Designing a minibinder against a PqqD family chaperone

An exposed β-strand edge poses two chemical problems at once. Its backbone needs hydrogen-bond partners in the proper register, while the aromatic and aliphatic side chains around it need a complementary surface to take the place of water. The site here, on a lasso peptide biosynthesis PqqD family chaperone from Actinomycetota, was of this kind. All the structures and binding effects described below were computed, and none was measured.

Target sequence: MAETLTLKPGVLLTETEYGMALLDERTAEYWTLNPTAALVLRTLLDGHGTGRAAELLTERYEDVDPETAGEDVRRVVAELRAAGLVAAS

Starting binder, 66 residues: MDEEELIIIIITAILRYGGGRGTQRFRGPEELFEYFEEIMRSEEEEFDEAEREALEYRREYLASRR

Here is the predicted structure of the unmutated complex.
């Protein structure tokens, strides 16, 4: 369906040196994304698809093959959607 | 140091030293502080100055409430 995402209203994003933080202002919950998860979310928020995110993972991390990268992208997206932090754009 | 800066420093330490999965949820600042203190116990020797300041600030704040 949609390969790109947007943050839901009330979700704030902060970049850090070691990953990313999301704050859901509605629930006052914090979420940490490690560098891999942060790369995936950043790519999709920039308007690119999950295929592009998987490509970037394989380019950034030497030991990640395309099948594993694809699985990681799908997992990150599913987790963020289940958390109510993102919506399809 | 205000609360927002303290929270960001703590989250950064959690991301740097934590062995967690790709995403983790914390149900408020108290859970963040608890997880941070757990990491500090296991990684105490490797903290940088900002992380030590965050720990000292929190400890002083808690002490001042007595």
């Amino acid at each position: 369906m949609a390969e790109t995402l947007t943050l839901k209203p009330g979700v704030l994003l902060t970049e850090t040196e070691y990953g990313m933080a999301l704050l859901d202002e509605r629930t006052a919950e914090y979420w940490t994304l490690n560098p891999t998860a942060a790369l995936v979310l950043r790519t999709l928020l920039d308007g690119h698809g999950t295929g592009r995110a998987a490509e970037l993972l394989t380019e950034r991390y030497e030991d990640v093959d395309p099948e594993t990268a694809g699985e990681d992208v799908r997992r990150v997206v599913a987790e963020l959607r289940a958390a109510g932090l993102v919506a399809a754009s | 140091m205000d609360e927002e800066e303290l929270i960001i420093i703590i989250i950064t330490a959690i991301l740097r030293y934590g062995g967690g999965r790709g995403t983790q949820r914390f149900r408020g600042p108290e859970e963040l502080f608890e997880y941070f203190e757990e990491i500090m116990r296991s990684e105490e020797e490797e903290f940088d100055e900002a992380e030590r300041e965050a720990l000292e600030y929190r400890r002083e704040y808690l002490a001042s409430r007595r």

At the start, the binder's G22, Q24 and F26 made backbone hydrogen bonds with target N34, T32 and Y30. Its first helix laid I11 against target A21, T12 and R16 against target Y18, and L15 between the target segments around Y18 and T32. Binder I7, F26 and L32 gathered around target Y30. Each design was made from the best one so far, the reference, and compared with it. Mutations always refer to the binder.

Design 1, I7→S + F26→D, ranked far lower than the starting binder. Both original side chains had rested on target Y30, and F26 also on target T32. The variant could not be placed reliably, so its contacts were unknown, but a small hydroxyl and a carboxylate were probably poor substitutes for nonpolar cover around an aromatic ring.

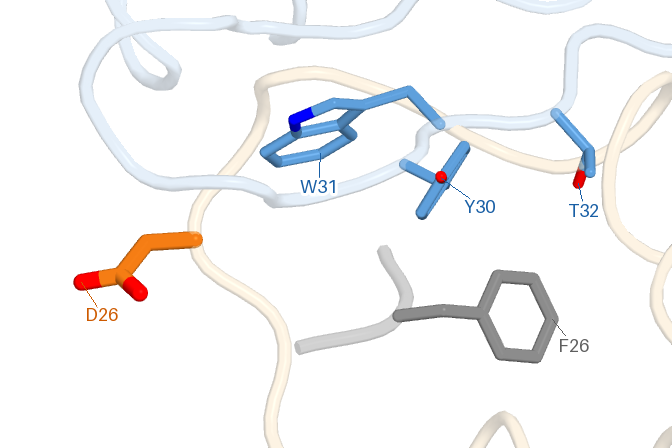
F26→D laid onto the earlier pose near target Y30, W31 and T32, with the old side chain gray, the new one orange and target residues blue. Dashes in these pictures mark polar contacts in a single prediction; the text goes by what most predictions agree on, which may be fewer bonds.

Design 2 carried L15→H + R21→W + G22→L and was predicted to be strongly deleterious. L15 had touched target T16, Y18, G19, T32 and L33, R21 had formed a salt bridge with target E79, and G22 had bonded to the backbone of target N34. No convincing complex emerged. Burying a polar histidine or restricting the glycine's backbone could each have contributed.

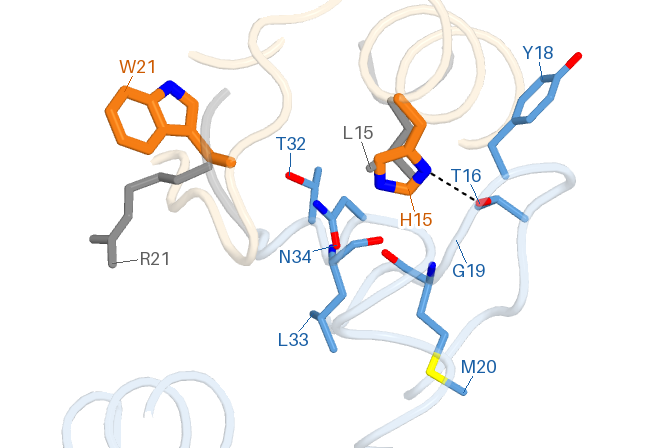
L15→H and R21→W with target T16, Y18, G19, M20, T32, L33 and N34.

With R16→F + T23→Y, design 3 gave a large predicted loss. It replaced the side chains that had hydrogen-bonded to target Y18 and E79, respectively, and the binding mode became uncertain. The lost bonds or the bulk of the new rings may have been responsible.

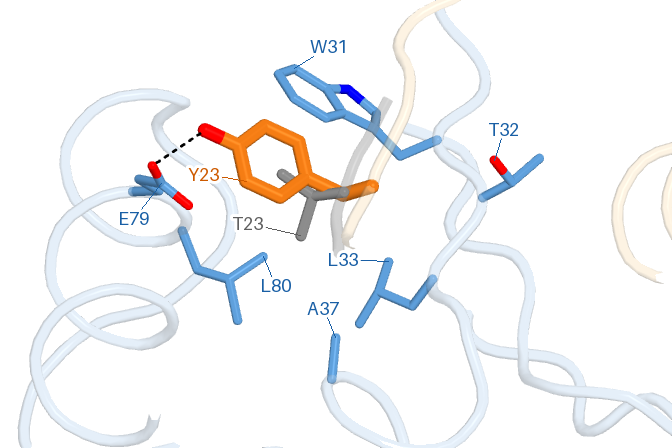
T23→Y with target W31, T32, L33, A37, E79 and L80.

Design 4, I7→V + T23→I, was predicted to be neutral, and the starting binder remained the reference. Valine still reached target Y30. I23 gave up threonine's hydrogen bond to target E79 and instead lay against target W31, V76, E79 and L80. Nearby, binder G20 gained a backbone hydrogen bond to target N34, while binder R21 lost its salt bridge. These gains and losses apparently balanced.

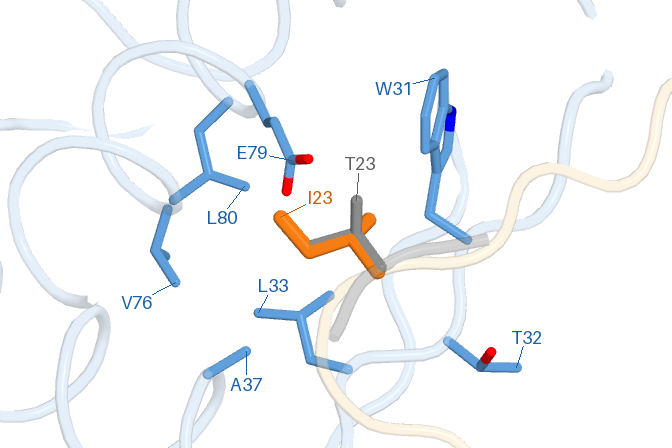
T23→I among target W31, T32, L33, A37, V76, E79 and L80.

Design 5 combined I8→L + R58→S and ranked higher, becoming the reference. I8 had only grazed target T14, L8 grazed target T14 and T16, and position 58 in the third helix had no lasting contact either way. The clearer changes lay elsewhere: binder G28 paired with the backbone of target A28, binder G20 bonded to target N34, and the binder's R21 salt bridge disappeared. Longer backbone pairing may explain the predicted gain, though neither mutation could be singled out as its cause.

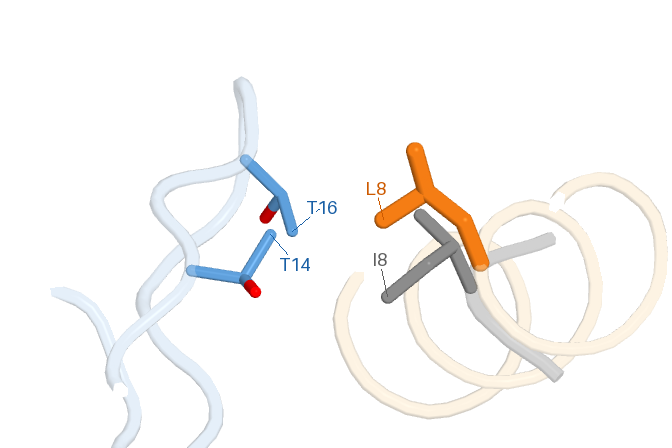
I8→L beside target T14 and T16.

In design 6, I14→H + L32→Y was predicted to impair binding severely. I14 had only brushed target T32, whereas L32, in the second helix, had leaned on target Y30. There was no dependable structure of the variant to inspect. Tyrosine may have crowded that ring, or histidine may have disturbed the binder's own packing.

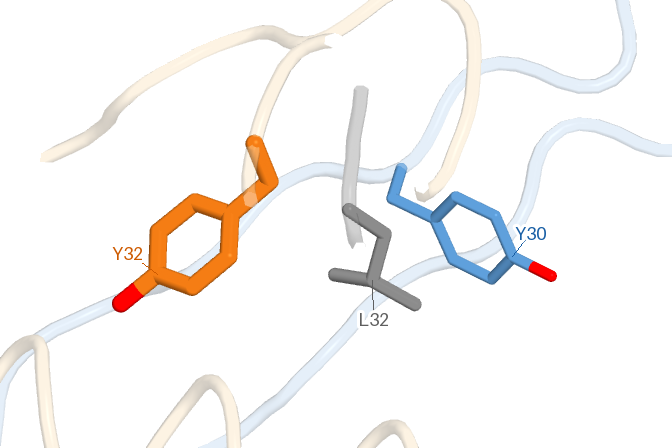
L32→Y beside target Y30.

Design 7, I11→Y + L15→P, ranked far below the reference. I11 had sat against target A21 and Y30, and L15 against target T16, Y18, G19 and T32; afterwards the binder had no well-defined position. Proline lacks the amide hydrogen that a helix needs and probably distorted this one, while tyrosine may have been too large for position 11.

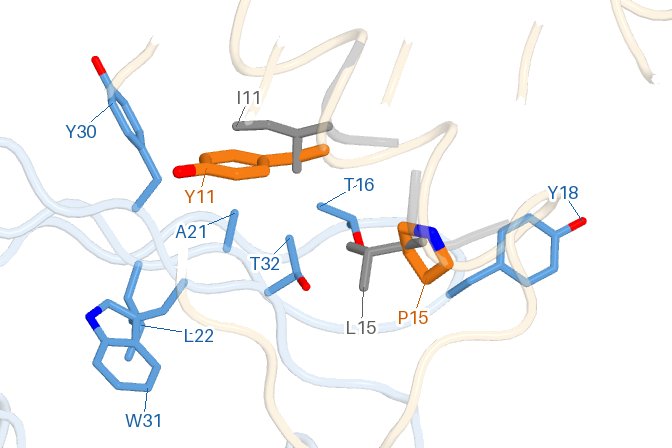
L15→P and I11→Y with target T16, Y18, A21, L22, Y30, W31 and T32.

Design 8 introduced I11→Q + T23→I, a predicted gain, and both were carried forward. Q11 kept the contacts with target A21 and Y30, added target T32, and hydrogen-bonded to the backbone of target L22 and W31. An amide can repay the cost of leaving water when it finds such partners, which isoleucine cannot use. I23 again traded the bond to target E79 for nonpolar packing, now with target W31, L33, A37 and L80. Binder L8, T12 and P29 also settled against target T14, T16 and Y30, respectively. Since T23→I had been part of a neutral pair earlier, glutamine seemed the likelier contributor, but it was not tested alone.

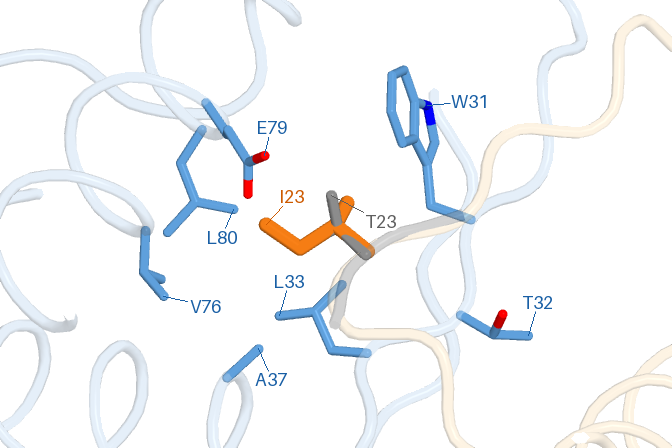
T23→I with target W31, T32, L33, A37, V76, E79 and L80.

Design 9, I7→V + Q24→M, ranked about level with the new reference and was not kept. V7 preserved the contact with target Y30, and M24 preserved the pairing with target T32. That pairing used only main-chain atoms, which presumably let methionine stand in for glutamine.

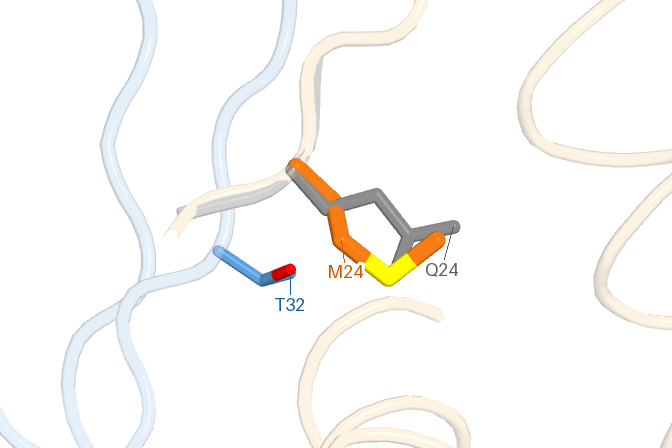
Q24→M opposite target T32.

For design 10, Q11→Y + L15→Y, the prediction was a large loss. The mutations removed the amide that bonded to the target backbone and the leucine that fitted among target Y18, G19, M20, T32 and L33. No trustworthy arrangement was found. Two tyrosines on successive helical turns were plausibly more than this closely packed face could hold.

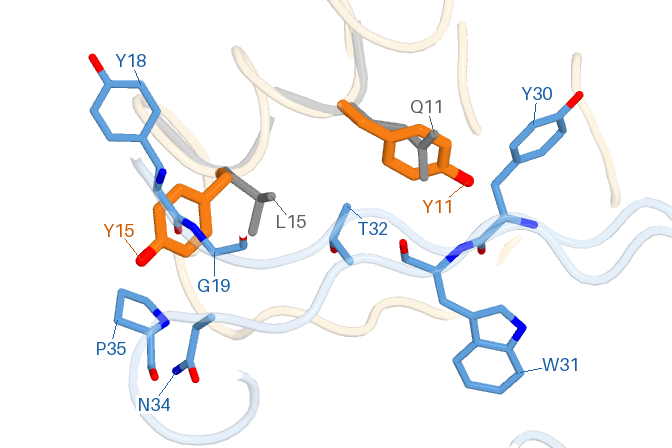
L15→Y and Q11→Y laid onto the earlier pose, with target Y18, G19, Y30, W31, T32, N34 and P35.

Design 11, E34→K + Y61→W + R66→Q, was predicted to be beneficial and became the reference. These positions, in the second helix, the third helix and the C-terminus, made no persistent contact with the target before or after. The contacts therefore did not explain the result, although an effect on the binder's fold or charge was possible.

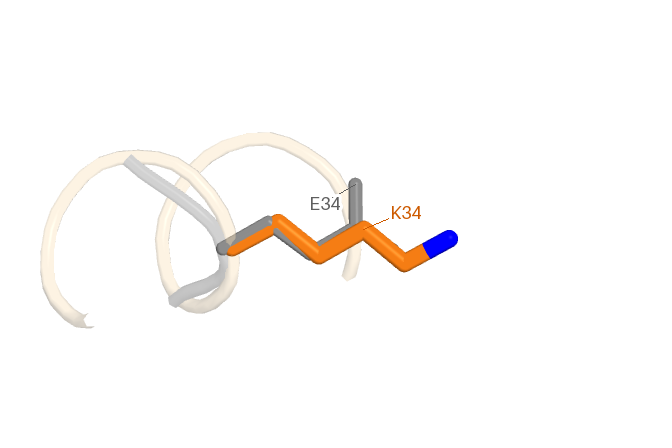
E34→K, with no target residue near enough to be drawn.

Design 12 brought together G20→T + Q24→W + R25→I and ranked much lower. The binder moved to a different pose. Position 24 paired with target N34 instead of T32, and position 20 shifted from target N34 to P35 and T36. R25 had lain against target E29 and W31, forming a salt bridge with the former, whereas I25 contacted target W31, L33, V76 and L80. This suggested that the strand had slipped in register, with the new isoleucine taking the patch that binder I23 had occupied.

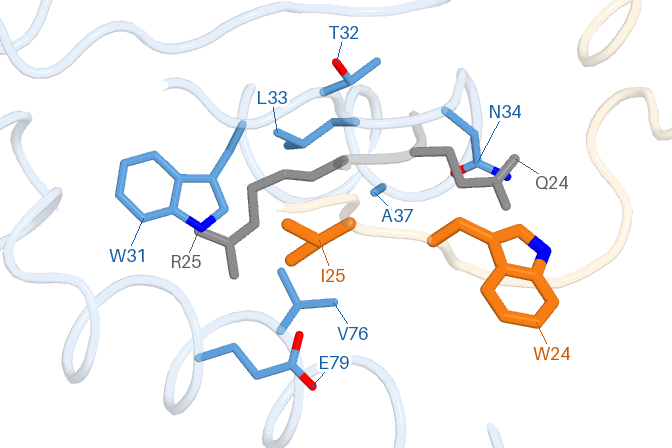
R25→I and Q24→W, with the old binder laid onto the new pose, near target W31, T32, L33, N34, A37, V76 and E79.

In design 13, R16→V + Q24→E was predicted to be deleterious. Valine still touched target Y18 but could not hydrogen-bond to it, and binder T12 and L15 lost their contacts with target T16 and M20, respectively. E24 retained the backbone pairing with target T32. A loosened first helix seemed a reasonable explanation, though the added negative charge could also have mattered.

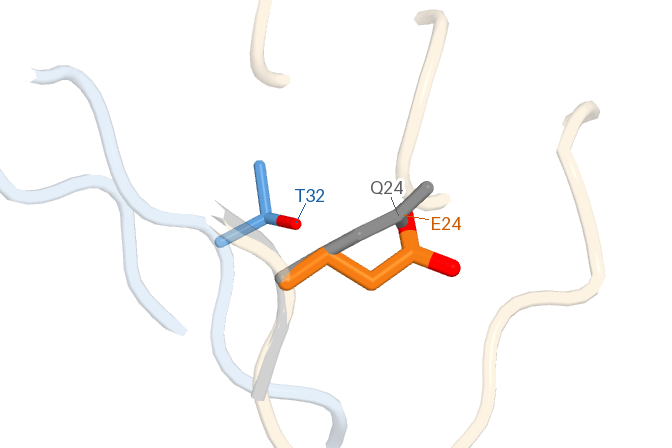
Q24→E opposite target T32.

Design 14, R16→Q + Q24→M + F26→L, ranked lower. Q16 kept both the packing and the hydrogen bond with target Y18, the backbone bonds at 24 and 26 survived, and binder I23 added a contact with target V76. L26, however, no longer rested its side chain on target Y30. Losing that ring-to-ring contact was the most visible candidate, with the loss of arginine's charge another.

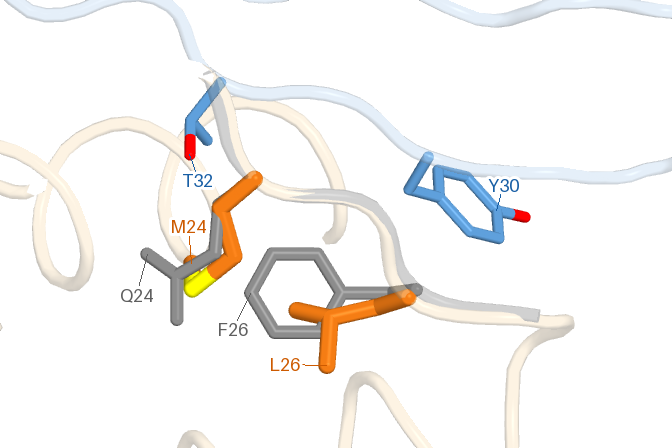
F26→L and Q24→M with target Y30 and T32.

Design 15 paired R16→L + L32→I and was predicted to impair binding. I32 still met target Y30, and L16 still met target Y18, but without the hydrogen bond. As in design 13, binder T12 and L15 let go of target T16 and M20. Seeing the same pattern with two aliphatic replacements suggested that a polar bond from position 16 helped seat the helix.

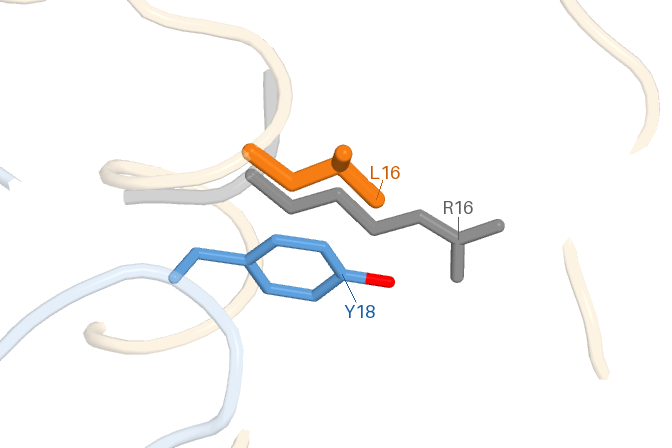
R16→L beside target Y18.

Design 16, P29→K + R65→H, was predicted to improve binding and took over as the reference. P29, at the start of the second helix, had by this stage been only marginally in touch with target Y30, and K29 packed against it. Lysine's methylenes can lie along an aromatic ring while its charge stays in water, which may account for the result. Position 65 stayed clear of the interface, although an indirect contribution could not be excluded.

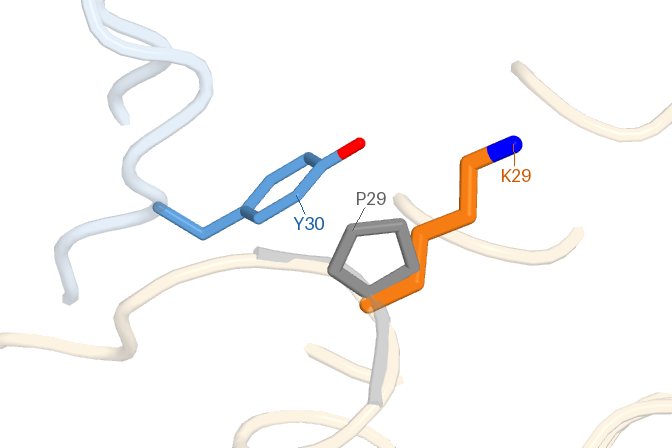
P29→K beside target Y30.

With L8→A + Q11→I, design 17 showed a predicted loss. Alanine fell short of target T14. Isoleucine at 11 kept only target A21, giving up the packing with target Y30 and T32 and the bonds to the backbone of target L22 and W31. Other contacts shifted too, with binder K29 leaving target Y30 and binder L15 exchanging target L33 for T16. This supported a role for the glutamine, though the shortening at position 8 may have shared the cost.

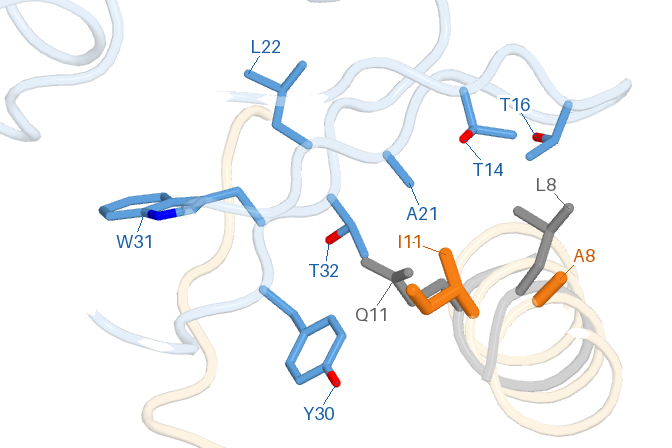
Q11→I and L8→A with target T14, T16, A21, L22, Y30, W31 and T32.

Design 18, Q24→M + E49→P, left the ranking essentially unchanged and was set aside. M24 again maintained the backbone bond to target T32, and position 49 in the third helix stayed off the interface. Binder L15 lost its contact with target L33, apparently at little cost.

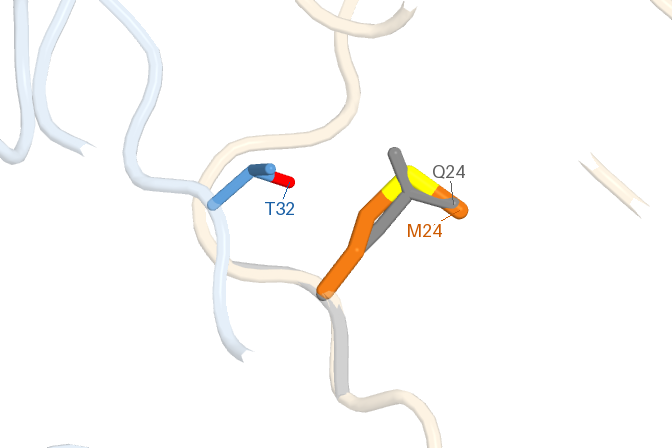
Q24→M next to target T32.

Design 19 carried L8→M + I14→H and ranked below the reference. Methionine kept target T14 and also reached target A21, while histidine, like isoleucine, only skimmed target T32. Meanwhile binder Q11 and T12 lost their packing with target T32 and T16. Either mutation might have nudged the helix, so that a contact gained at one position came at the expense of its neighbours.

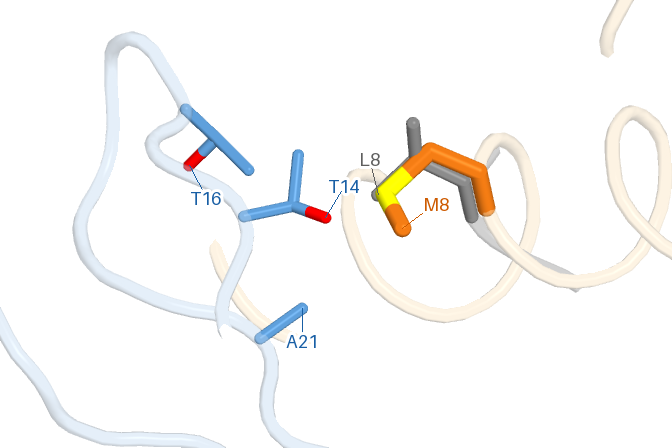
L8→M with target T14, T16 and A21.

The best design overall was design 16, which ranked far higher than the start and had a confidently predicted interface. It carried I8→L + Q11→Q's predecessor isoleucine replaced by glutamine (I11→Q) + T23→I + P29→K at the interface, and E34→K + R58→S + Y61→W + R65→H + R66→Q away from it.

Final sequence: MDEEELILIIQTAILRYGGGRGIQRFRGKEELFKYFEEIMRSEEEEFDEAEREALEYSREWLASHQ

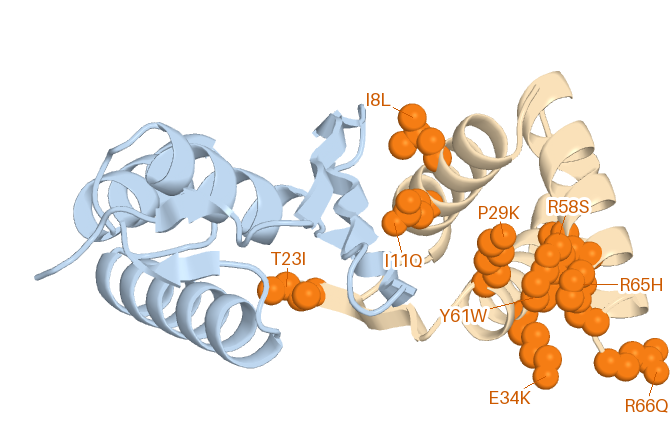
The whole final complex, with the target pale blue, the binder pale orange and the side chains that differ from the start as orange spheres.

The predictions favored a binder that paired its backbone at G22, Q24, F26 and G28 with target N34, T32, Y30 and A28. Along that stretch, isoleucine at 23 suited the nonpolar patch of target W31, L33 and L80, position 24 accepted glutamine or methionine, and R25 lay against target E29 and W31. Target Y30 was best surrounded by the binder's aromatic F26, isoleucine or valine at 7, leucine at 32 and the long chain of K29. On the first helix, the favored residues were leucine at 8 against target T14, glutamine at 11 to bond with the target backbone, leucine at 15 between target Y18 and T32, and arginine at 16 to both cover and hydrogen-bond target Y18.

Because mutations always came in groups, the things to avoid were inferences too. The predictions disfavored designs with tyrosine at 11, 23 or 32, histidine at 14, any of the tested replacements for L15, R16 or F26, or small residues at 7 or 8. They also disfavored a more hydrophobic strand when it paired in a different register. Added bulk or contact was not enough on this target, and the higher-ranking designs kept both the strand pairing and the seating of the first helix intact.